Researcher: The target is thiamine diphosphokinase from the Bacteroidota/Chlorobiota group.

Target sequence: MRILILANGSEPSSGLLGSLREKCDRFVAADGGGNTALKMGFPPDTVIGDLDSFSHAGDFDGELIRDPGQETNDLEKALGLARSLKAVRVDVLGATGKRIDHTLKNLSVLQQFDPFFDTLAFYDDLFYTRILPRDFSLRLPPGHLVSLFPLSGKVEGIVTQGLRYPLNNEPLENGRRDGTSNETDEGPVRIQHTSGTLLFMTALAPGLL

Starting minibinder: MTPQEKRLIANRIFFEIAGEEFAEEMDQLSEEEFIDLWLEVMELGKGLEDEEDFKEQARELIREFLERVKEKR

A model of the two together, with the target as the first chain:
Amino acid sequence: MRILILANGSEPSSGLLGSLREKCDRFVAADGGGNTALKMGFPPDTVIGDLDSFSHAGDFDGELIRDPGQETNDLEKALGLARSLKAVRVDVLGATGKRIDHTLKNLSVLQQFDPFFDTLAFYDDLFYTRILPRDFSLRLPPGHLVSLFPLSGKVEGIVTQGLRYPLNNEPLENGRRDGTSNETDEGPVRIQHTSGTLLFMTALAPGLL
Amino acid sequence: MTPQEKRLIANRIFFEIAGEEFAEEMDQLSEEEFIDLWLEVMELGKGLEDEEDFKEQARELIREFLERVKEKR
Repeated sequence: MRILILANGSEPSSGLLGSLREKCDRFVAADGGGNTALKMGFPPDTVIGDLDSFSHAGDFDGELIRDPGQETNDLEKALGLARSLKAVRVDVLGATGKRIDHTLKNLSVLQQFDPFFDTLAFYDDLFYTRILPRDFSLRLPPGHLVSLFPLSGKVEGIVTQGLRYPLNNEPLENGRRDGTSNETDEGPVRIQHTSGTLLFMTALAPGLL
Repeated sequence: MTPQEKRLIANRIFFEIAGEEFAEEMDQLSEEEFIDLWLEVMELGKGLEDEEDFKEQARELIREFLERVKEKR
């Protein structure tokens, strides 16, 4: 099962939302993201959250799931639903942008929920963002923007292939060293690491949608 | 603009117009044809100077590509 979630960050382009909507089995909006989805003409199957920010709660034709918990944000609630539905892949729009404090929280939520899915990724109009498994490979053309970021403390034993600025059994550490603004070189990209939480950000590509 | 910035802008514009203006046509392309189109637009993007000019050039390239695909079938 492949689930699309729209949260209440920056509104994606209609092209990106449409492309991901076409490929998903279920489209879930997180609270205020439901307003965005309806405005854009892409009605979600489900709206979940405390529903205080969803202005169409009274006349929405899809499923409404009220979750009033105040210790979780609306993205967490939508991801909890995706987990209960046994999703294999989860694509998230609107987790970034607008307020930086919300973006930071959503990156923490990304880390929290990553273990429950084969693939959990954030999309915006520029970037694909996910936490990498210990051994990751992807085919990208040369010159494609790639950033590596140590999300939670230290990431150890990083070995890369196919990047212009390679790492050869080197660490990255939040607050000390990161790998932002790298790019692909010749051949397939391969990125390995032995411990820690390695955030991967890359420009959109067909194989990632 | 740096080459990297040009590539990012071209890429954003491609996914925007392909999904908004050419959605049905993109659905009819094979995966390999879609990747080929994407690479042609990214190559065009190396000369990007102005976004509105690039959008128009990308639209024309997409139309020409779609005609070439139709002729091969």

Modeller: All structures and binding effects here are computed predictions, not measurements.

Researcher: Does R7D with G19H weaken or strengthen binding to the target?

Modeller: It weakens predicted binding sharply. In the binder's first helix, Arg7 touches the target's Gly143, hydrogen-bonds to its backbone and forms a salt bridge with target Glu183. Asp7 trades all that for a hydrogen bond to target His144. Where Gly19 only grazes target Gly15, His19 rests against it and Ser19. An acid near Glu183 may be costly, but either edit could be responsible. The starting design remains the running best.

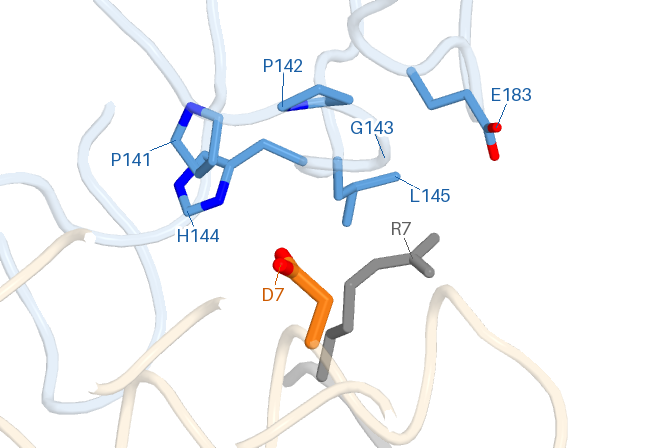
R7D near the target's Gly143, His144 and Glu183, with the old side chain gray, the new one orange and target residues blue. Each close-up shows one of several predicted models, with close polar atoms joined by dashes; the text goes by what most predictions agree on, which may be fewer bonds.

Researcher: Does D27K gain or lose affinity compared with the running best?

Modeller: It gains predicted affinity. Asp27, in the binder's first helix, puts a negative charge close to the target's Glu22. Lys27 lies against that glutamate and forms a salt bridge with it. Turning repulsion into attraction probably explains the gain, even though binder Glu20 loses a hydrogen bond to the backbone of target Ser14. D27K is carried forward.

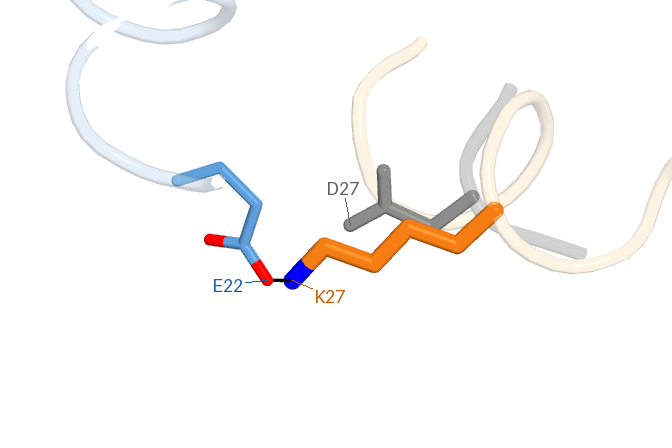
D27K beside the target's Glu22.

Researcher: What's the verdict on L8M?

Modeller: Unfavourable, with much weaker binding predicted. The binder's Leu8 sits against the target's Phe127 and Leu145, a hydrophobic patch on its strands. Met8 keeps those contacts and also reaches target Leu126 and Ala203, so the contacts don't explain the loss. Perhaps branched leucine fits better than the longer, more flexible methionine. Leu8 stays.

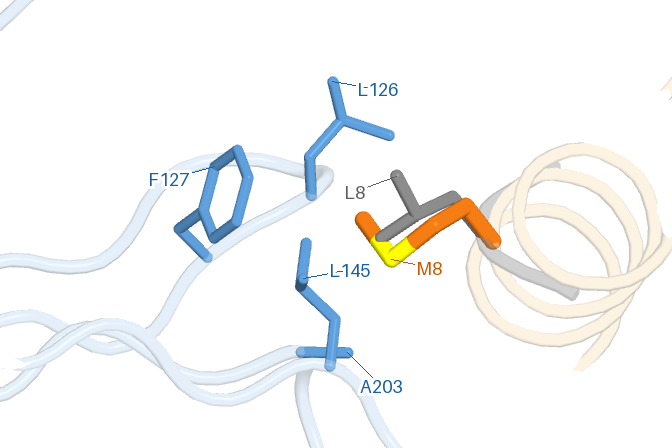
L8M among the target's Leu126, Phe127, Leu145 and Ala203.

Researcher: Do R7I and F34L together weaken or strengthen binding?

Modeller: They strengthen it in the model. In the running best, the binder's Arg7 touches target Gly143 and hydrogen-bonds to the backbone of target Pro142, whereas Ile7 makes no lasting contact. In the binder's second helix, Leu34 meets target Pro206 just as Phe34 does. Arginine is evidently dispensable here, but the contacts don't account for the gain, and neither edit can be credited alone. Both join the running best.

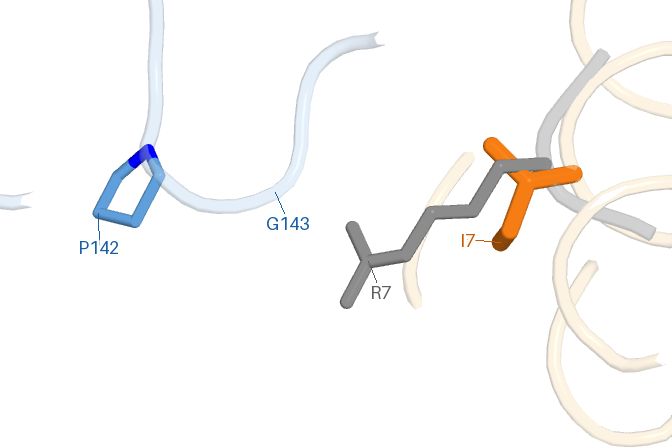
R7I near the target's Pro142 and Gly143.

Researcher: Does the E16D and I35Y variant gain or lose affinity?

Modeller: It is predicted to gain affinity. The binder's Asp16 keeps Glu16's contact with target Ser13 and adds a hydrogen bond to the backbone of target Gly15, at the start of a helix. Ile35 touches target Pro206, while Tyr35 lies against target Arg139 instead, and binder Glu32 gains a salt bridge to that arginine. A shorter acid may suit the helix end, and an aromatic ring is a good partner for arginine, though their shares can't be separated. Both edits are kept.

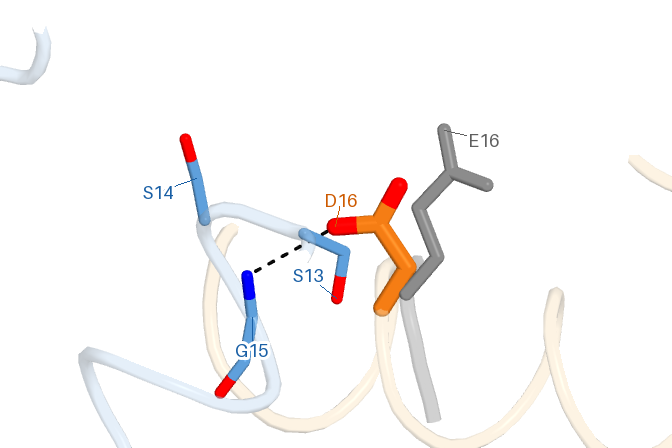
E16D beside the target's Ser13, Ser14 and Gly15.

Researcher: What's the verdict on N11Q with L39W?

Modeller: Strongly unfavourable for predicted binding. In the running best, Asn11 hydrogen-bonds to the backbone of target Leu204, and Leu39 rests on target Pro141. The variant has no reliable modelled placement, so its contacts are unknown. Both replacements are larger and might crowd the interface. Neither is kept.

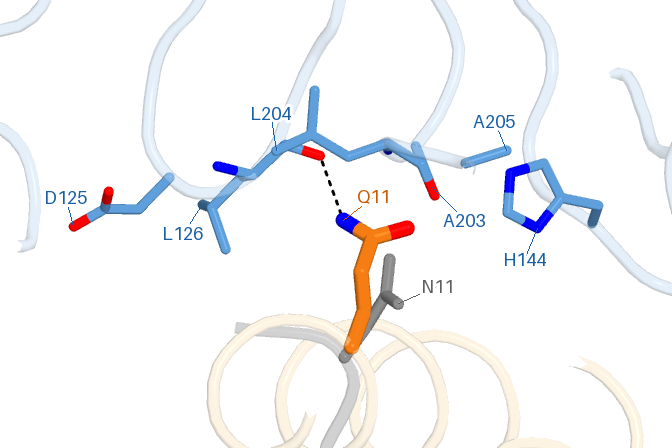
N11Q with the target's His144, Ala203, Leu204 and Ala205.

Researcher: Does N11Y with G19M weaken or strengthen binding?

Modeller: The prediction is far weaker binding. The binder's Tyr11 touches target His144 but gives up Asn11's hydrogen bond to target Leu204. Met19 presses against target Gly15 and Ser19, which Gly19 only skims. Nearby, binder Asp16 swaps its hydrogen bond from target Gly15 to Ser13, and binder Phe15 exchanges target Ala205 for Leu16. Extra bulk at either position may shift the helix. The running best is unchanged.

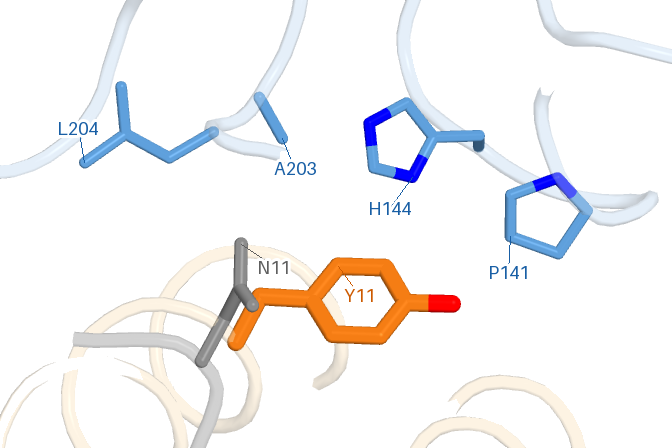
N11Y near the target's Pro141, His144, Ala203 and Leu204.

Researcher: With L8Y and F15Y, is affinity gained or lost?

Modeller: Much of the predicted affinity is lost. The binder's Phe15 nestles among the target's Leu204, Ala205, Pro206 and Leu209, while Leu8 covers target Phe127 and Leu145. With both tyrosines, the binder can't be positioned with confidence. Each edit brings a hydroxyl and added size to a nonpolar surface, a plausible cost at either site. Both are dropped.

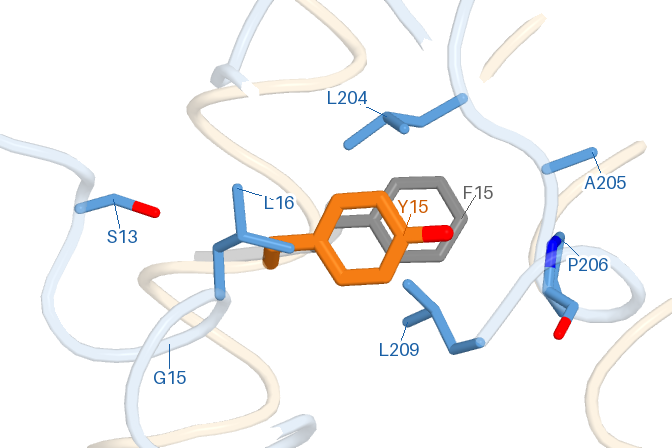
F15Y with the target's Leu16, Leu204, Ala205, Pro206 and Leu209.

Researcher: What's the verdict on D16N and L39I?

Modeller: Neutral, with predicted binding about the same. Like Asp16, the binder's Asn16 touches target Ser13 and hydrogen-bonds to the backbone of target Gly15. Ile39 keeps Leu39's contact with target Pro141. This suggests that position 16 depends more on length and hydrogen bonding than on charge. The running best keeps Asp16 and Leu39.

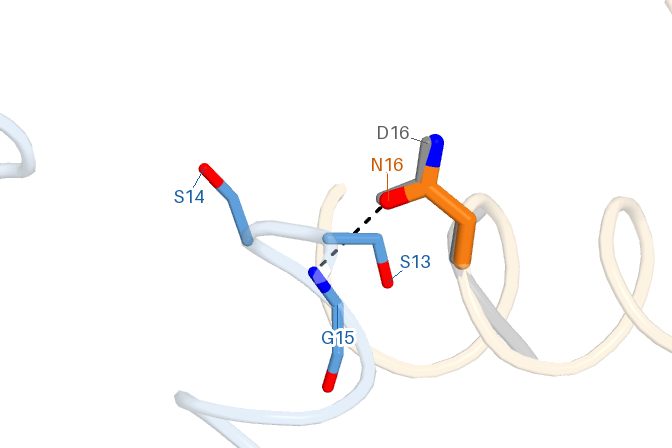
D16N beside the target's Ser13, Ser14 and Gly15.

Researcher: Do F15A and K27R weaken or strengthen binding?

Modeller: They weaken modelled binding greatly. The bound arrangement is too uncertain to read new contacts from. Alanine removes the ring that the binder's Phe15 sets against target Leu204, Ala205, Pro206 and Leu209, while Arg27 retains the charge that pairs Lys27 with target Glu22. The missing ring is the likelier cause, though it isn't tested alone. Neither edit is adopted.

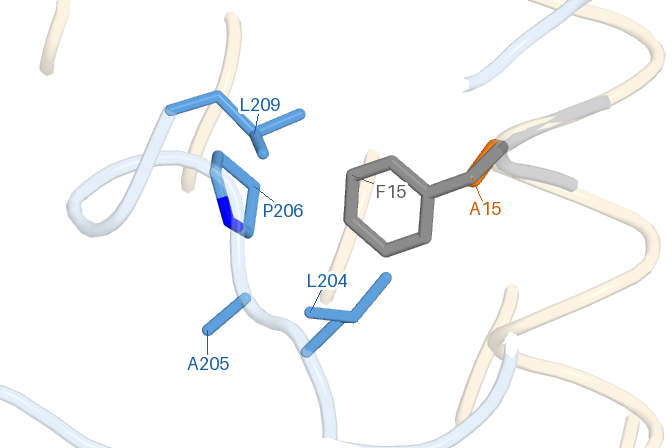
F15A opposite the target's Leu204, Ala205, Pro206 and Leu209.

Researcher: Does the F15L and Y35M variant gain or lose affinity?

Modeller: It loses heavily in predicted affinity. The binder's Leu15 reaches only target Leu204, leaving Ala205, Pro206 and Leu209. Met35 finds no stable partner, whereas Tyr35 lies against target Arg139. Binder Asp16 also moves its hydrogen bond from target Gly15 to Ser13. Both rings seem to cover surface that these replacements miss, and both stay.

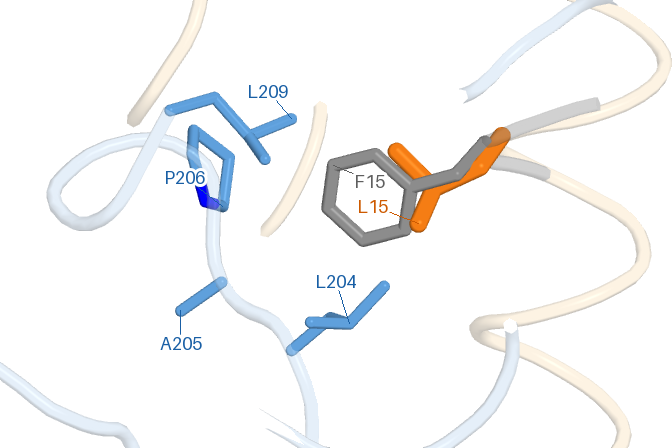
F15L opposite the target's Leu204, Ala205, Pro206 and Leu209.

Researcher: What's the verdict on L8S?

Modeller: Unfavourable, with weaker binding expected. The binder's Ser8 loses Leu8's contacts with target Phe127 and Leu145 and only brushes target Leu126, which binder Arg12 no longer touches. A small polar side chain presumably leaves the hydrophobic patch uncovered. Since methionine costs even more, fit seems to matter as well as hydrophobicity. Leu8 is retained.

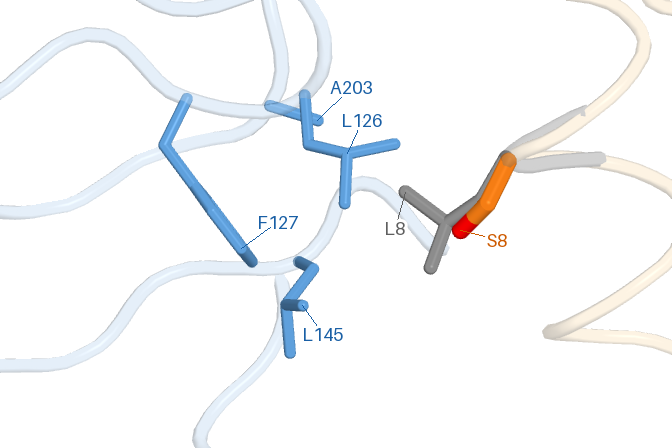
L8S near the target's Leu126, Phe127, Leu145 and Ala203.

Researcher: Does E32Q with L34V weaken or strengthen binding?

Modeller: Neither; predicted binding holds roughly steady. The binder's Gln32 replaces Glu32's salt bridge to target Arg139 with a hydrogen bond, and Val34 touches target Pro206 as Leu34 does. A neutral polar partner for the arginine and a smaller hydrophobic group on the proline appear sufficient. The running best stays as it is.

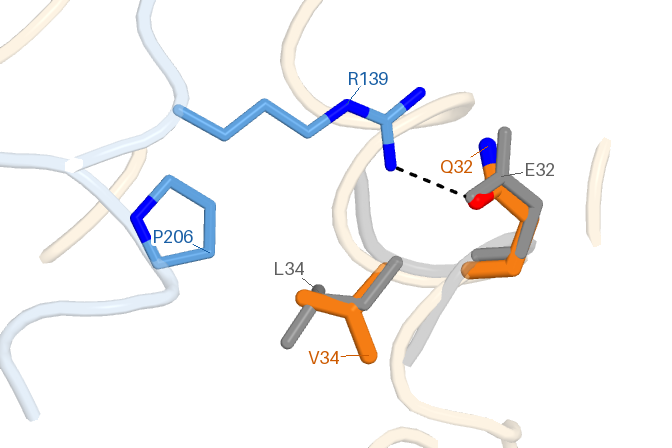
L34V and E32Q with the target's Pro206 and Arg139.

Researcher: With Q4W and L34W, does the binder gain or lose affinity?

Modeller: It loses affinity in the prediction. The binder's Gln4 touches target Leu145, and Trp4 spreads further, across target Gly143, His144 and Glu183 too. Trp34 still meets target Pro206, as Leu34 does. The wider contact doesn't explain the loss, though either large ring may fit awkwardly. Both are set aside.

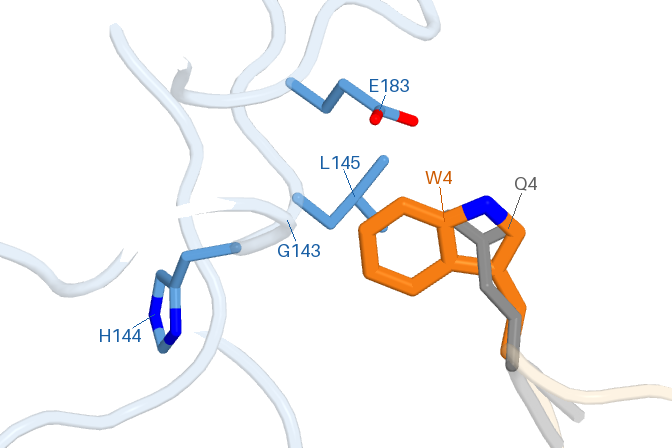
Q4W against the target's Gly143, His144, Leu145 and Glu183.

Researcher: What's the verdict on D16Y plus Y35L?

Modeller: Unfavourable, with a large drop in computed binding. The binder's Tyr16 hardly reaches target Ser13 and lacks Asp16's hydrogen bond to target Gly15. Leu35 loses Tyr35's contact with target Arg139 and gains no dependable substitute. Binder Arg12 also leaves target Asp125. Binder Glu20 picks up hydrogen bonds to the target backbone at Ser14 and Gly15, but these apparently don't compensate. Neither edit is kept.

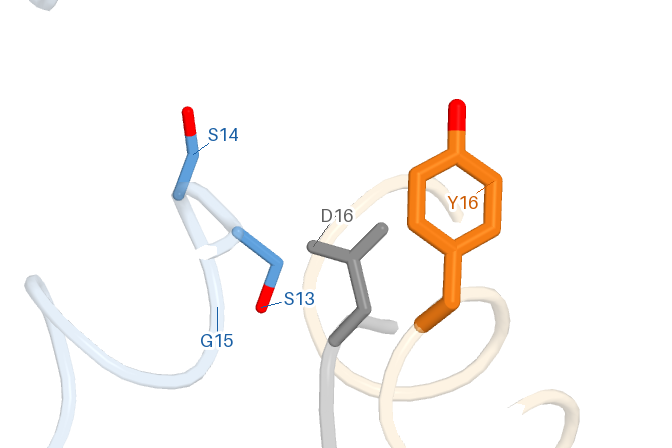
D16Y beside the target's Ser13, Ser14 and Gly15.

Researcher: Do E32S and Y35K weaken or strengthen binding?

Modeller: They are predicted to weaken it. The binder's Ser32 loses Glu32's salt bridge to target Arg139, probably being too short to reach. Lys35 makes only glancing contact with that arginine, where Tyr35 lies against it, and brings a like charge. Together they leave Arg139 largely without a partner. Glu32 and Tyr35 remain.

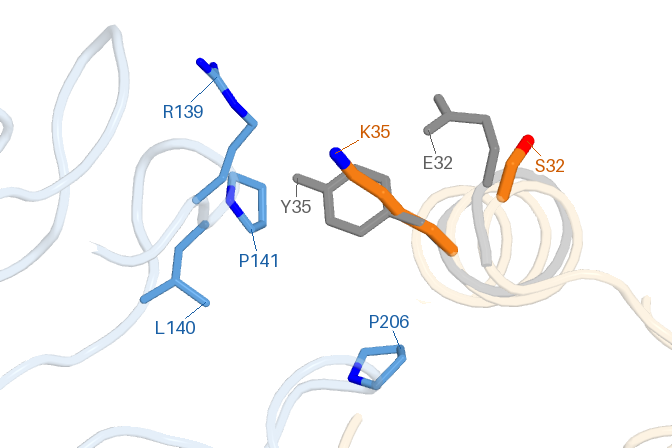
Y35K and E32S near the target's Arg139, Pro141 and Pro206.

Researcher: Which design is best overall?

Modeller: The one from round five, carrying R7I, E16D, D27K, F34L and I35Y. Its modelled interface is confident, and its predicted binding is far better than the starting design's.

Final sequence: MTPQEKILIANRIFFDIAGEEFAEEMKQLSEEELYDLWLEVMELGKGLEDEEDFKEQARELIREFLERVKEKR

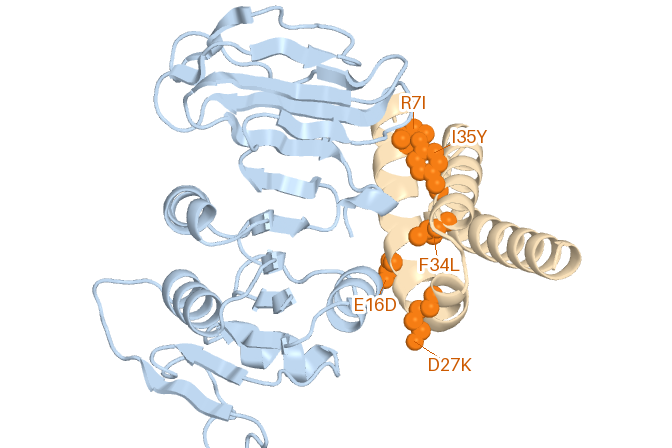
The whole final complex, with the target pale blue, the binder pale orange and side chains that differ from the start as orange spheres.

Researcher: What does this target want from a binder?

Modeller: The predictions favour a closely fitted hydrophobic core. That means binder Leu8 on the target's Phe127 and Leu145, and binder Phe15 on the target's Leu204, Ala205, Pro206 and Leu209. Between them, Asn11 hydrogen-bonds to the target backbone. Binder Trp38 spans target Pro141, His144, Ala205 and Pro206, though no round tests it. Modest hydrophobic side chains suit binder positions 34 and 39, against target Pro206 and Pro141.

Around that core, they favour lysine at binder position 27 for target Glu22, and aspartate or asparagine at 16 for the backbone of target Gly15. Target Arg139 is best served by tyrosine at binder position 35, with glutamate or glutamine at 32.

They argue against replacing the binder's Leu8 or placing an acid at 27. On the weaker evidence of paired edits, also avoid replacing Phe15, putting an acid at 7 or lysine at 35, enlarging positions 11 or 19, and adding tryptophan at 4, 34 or 39. Touching more of this target does not by itself improve predicted binding.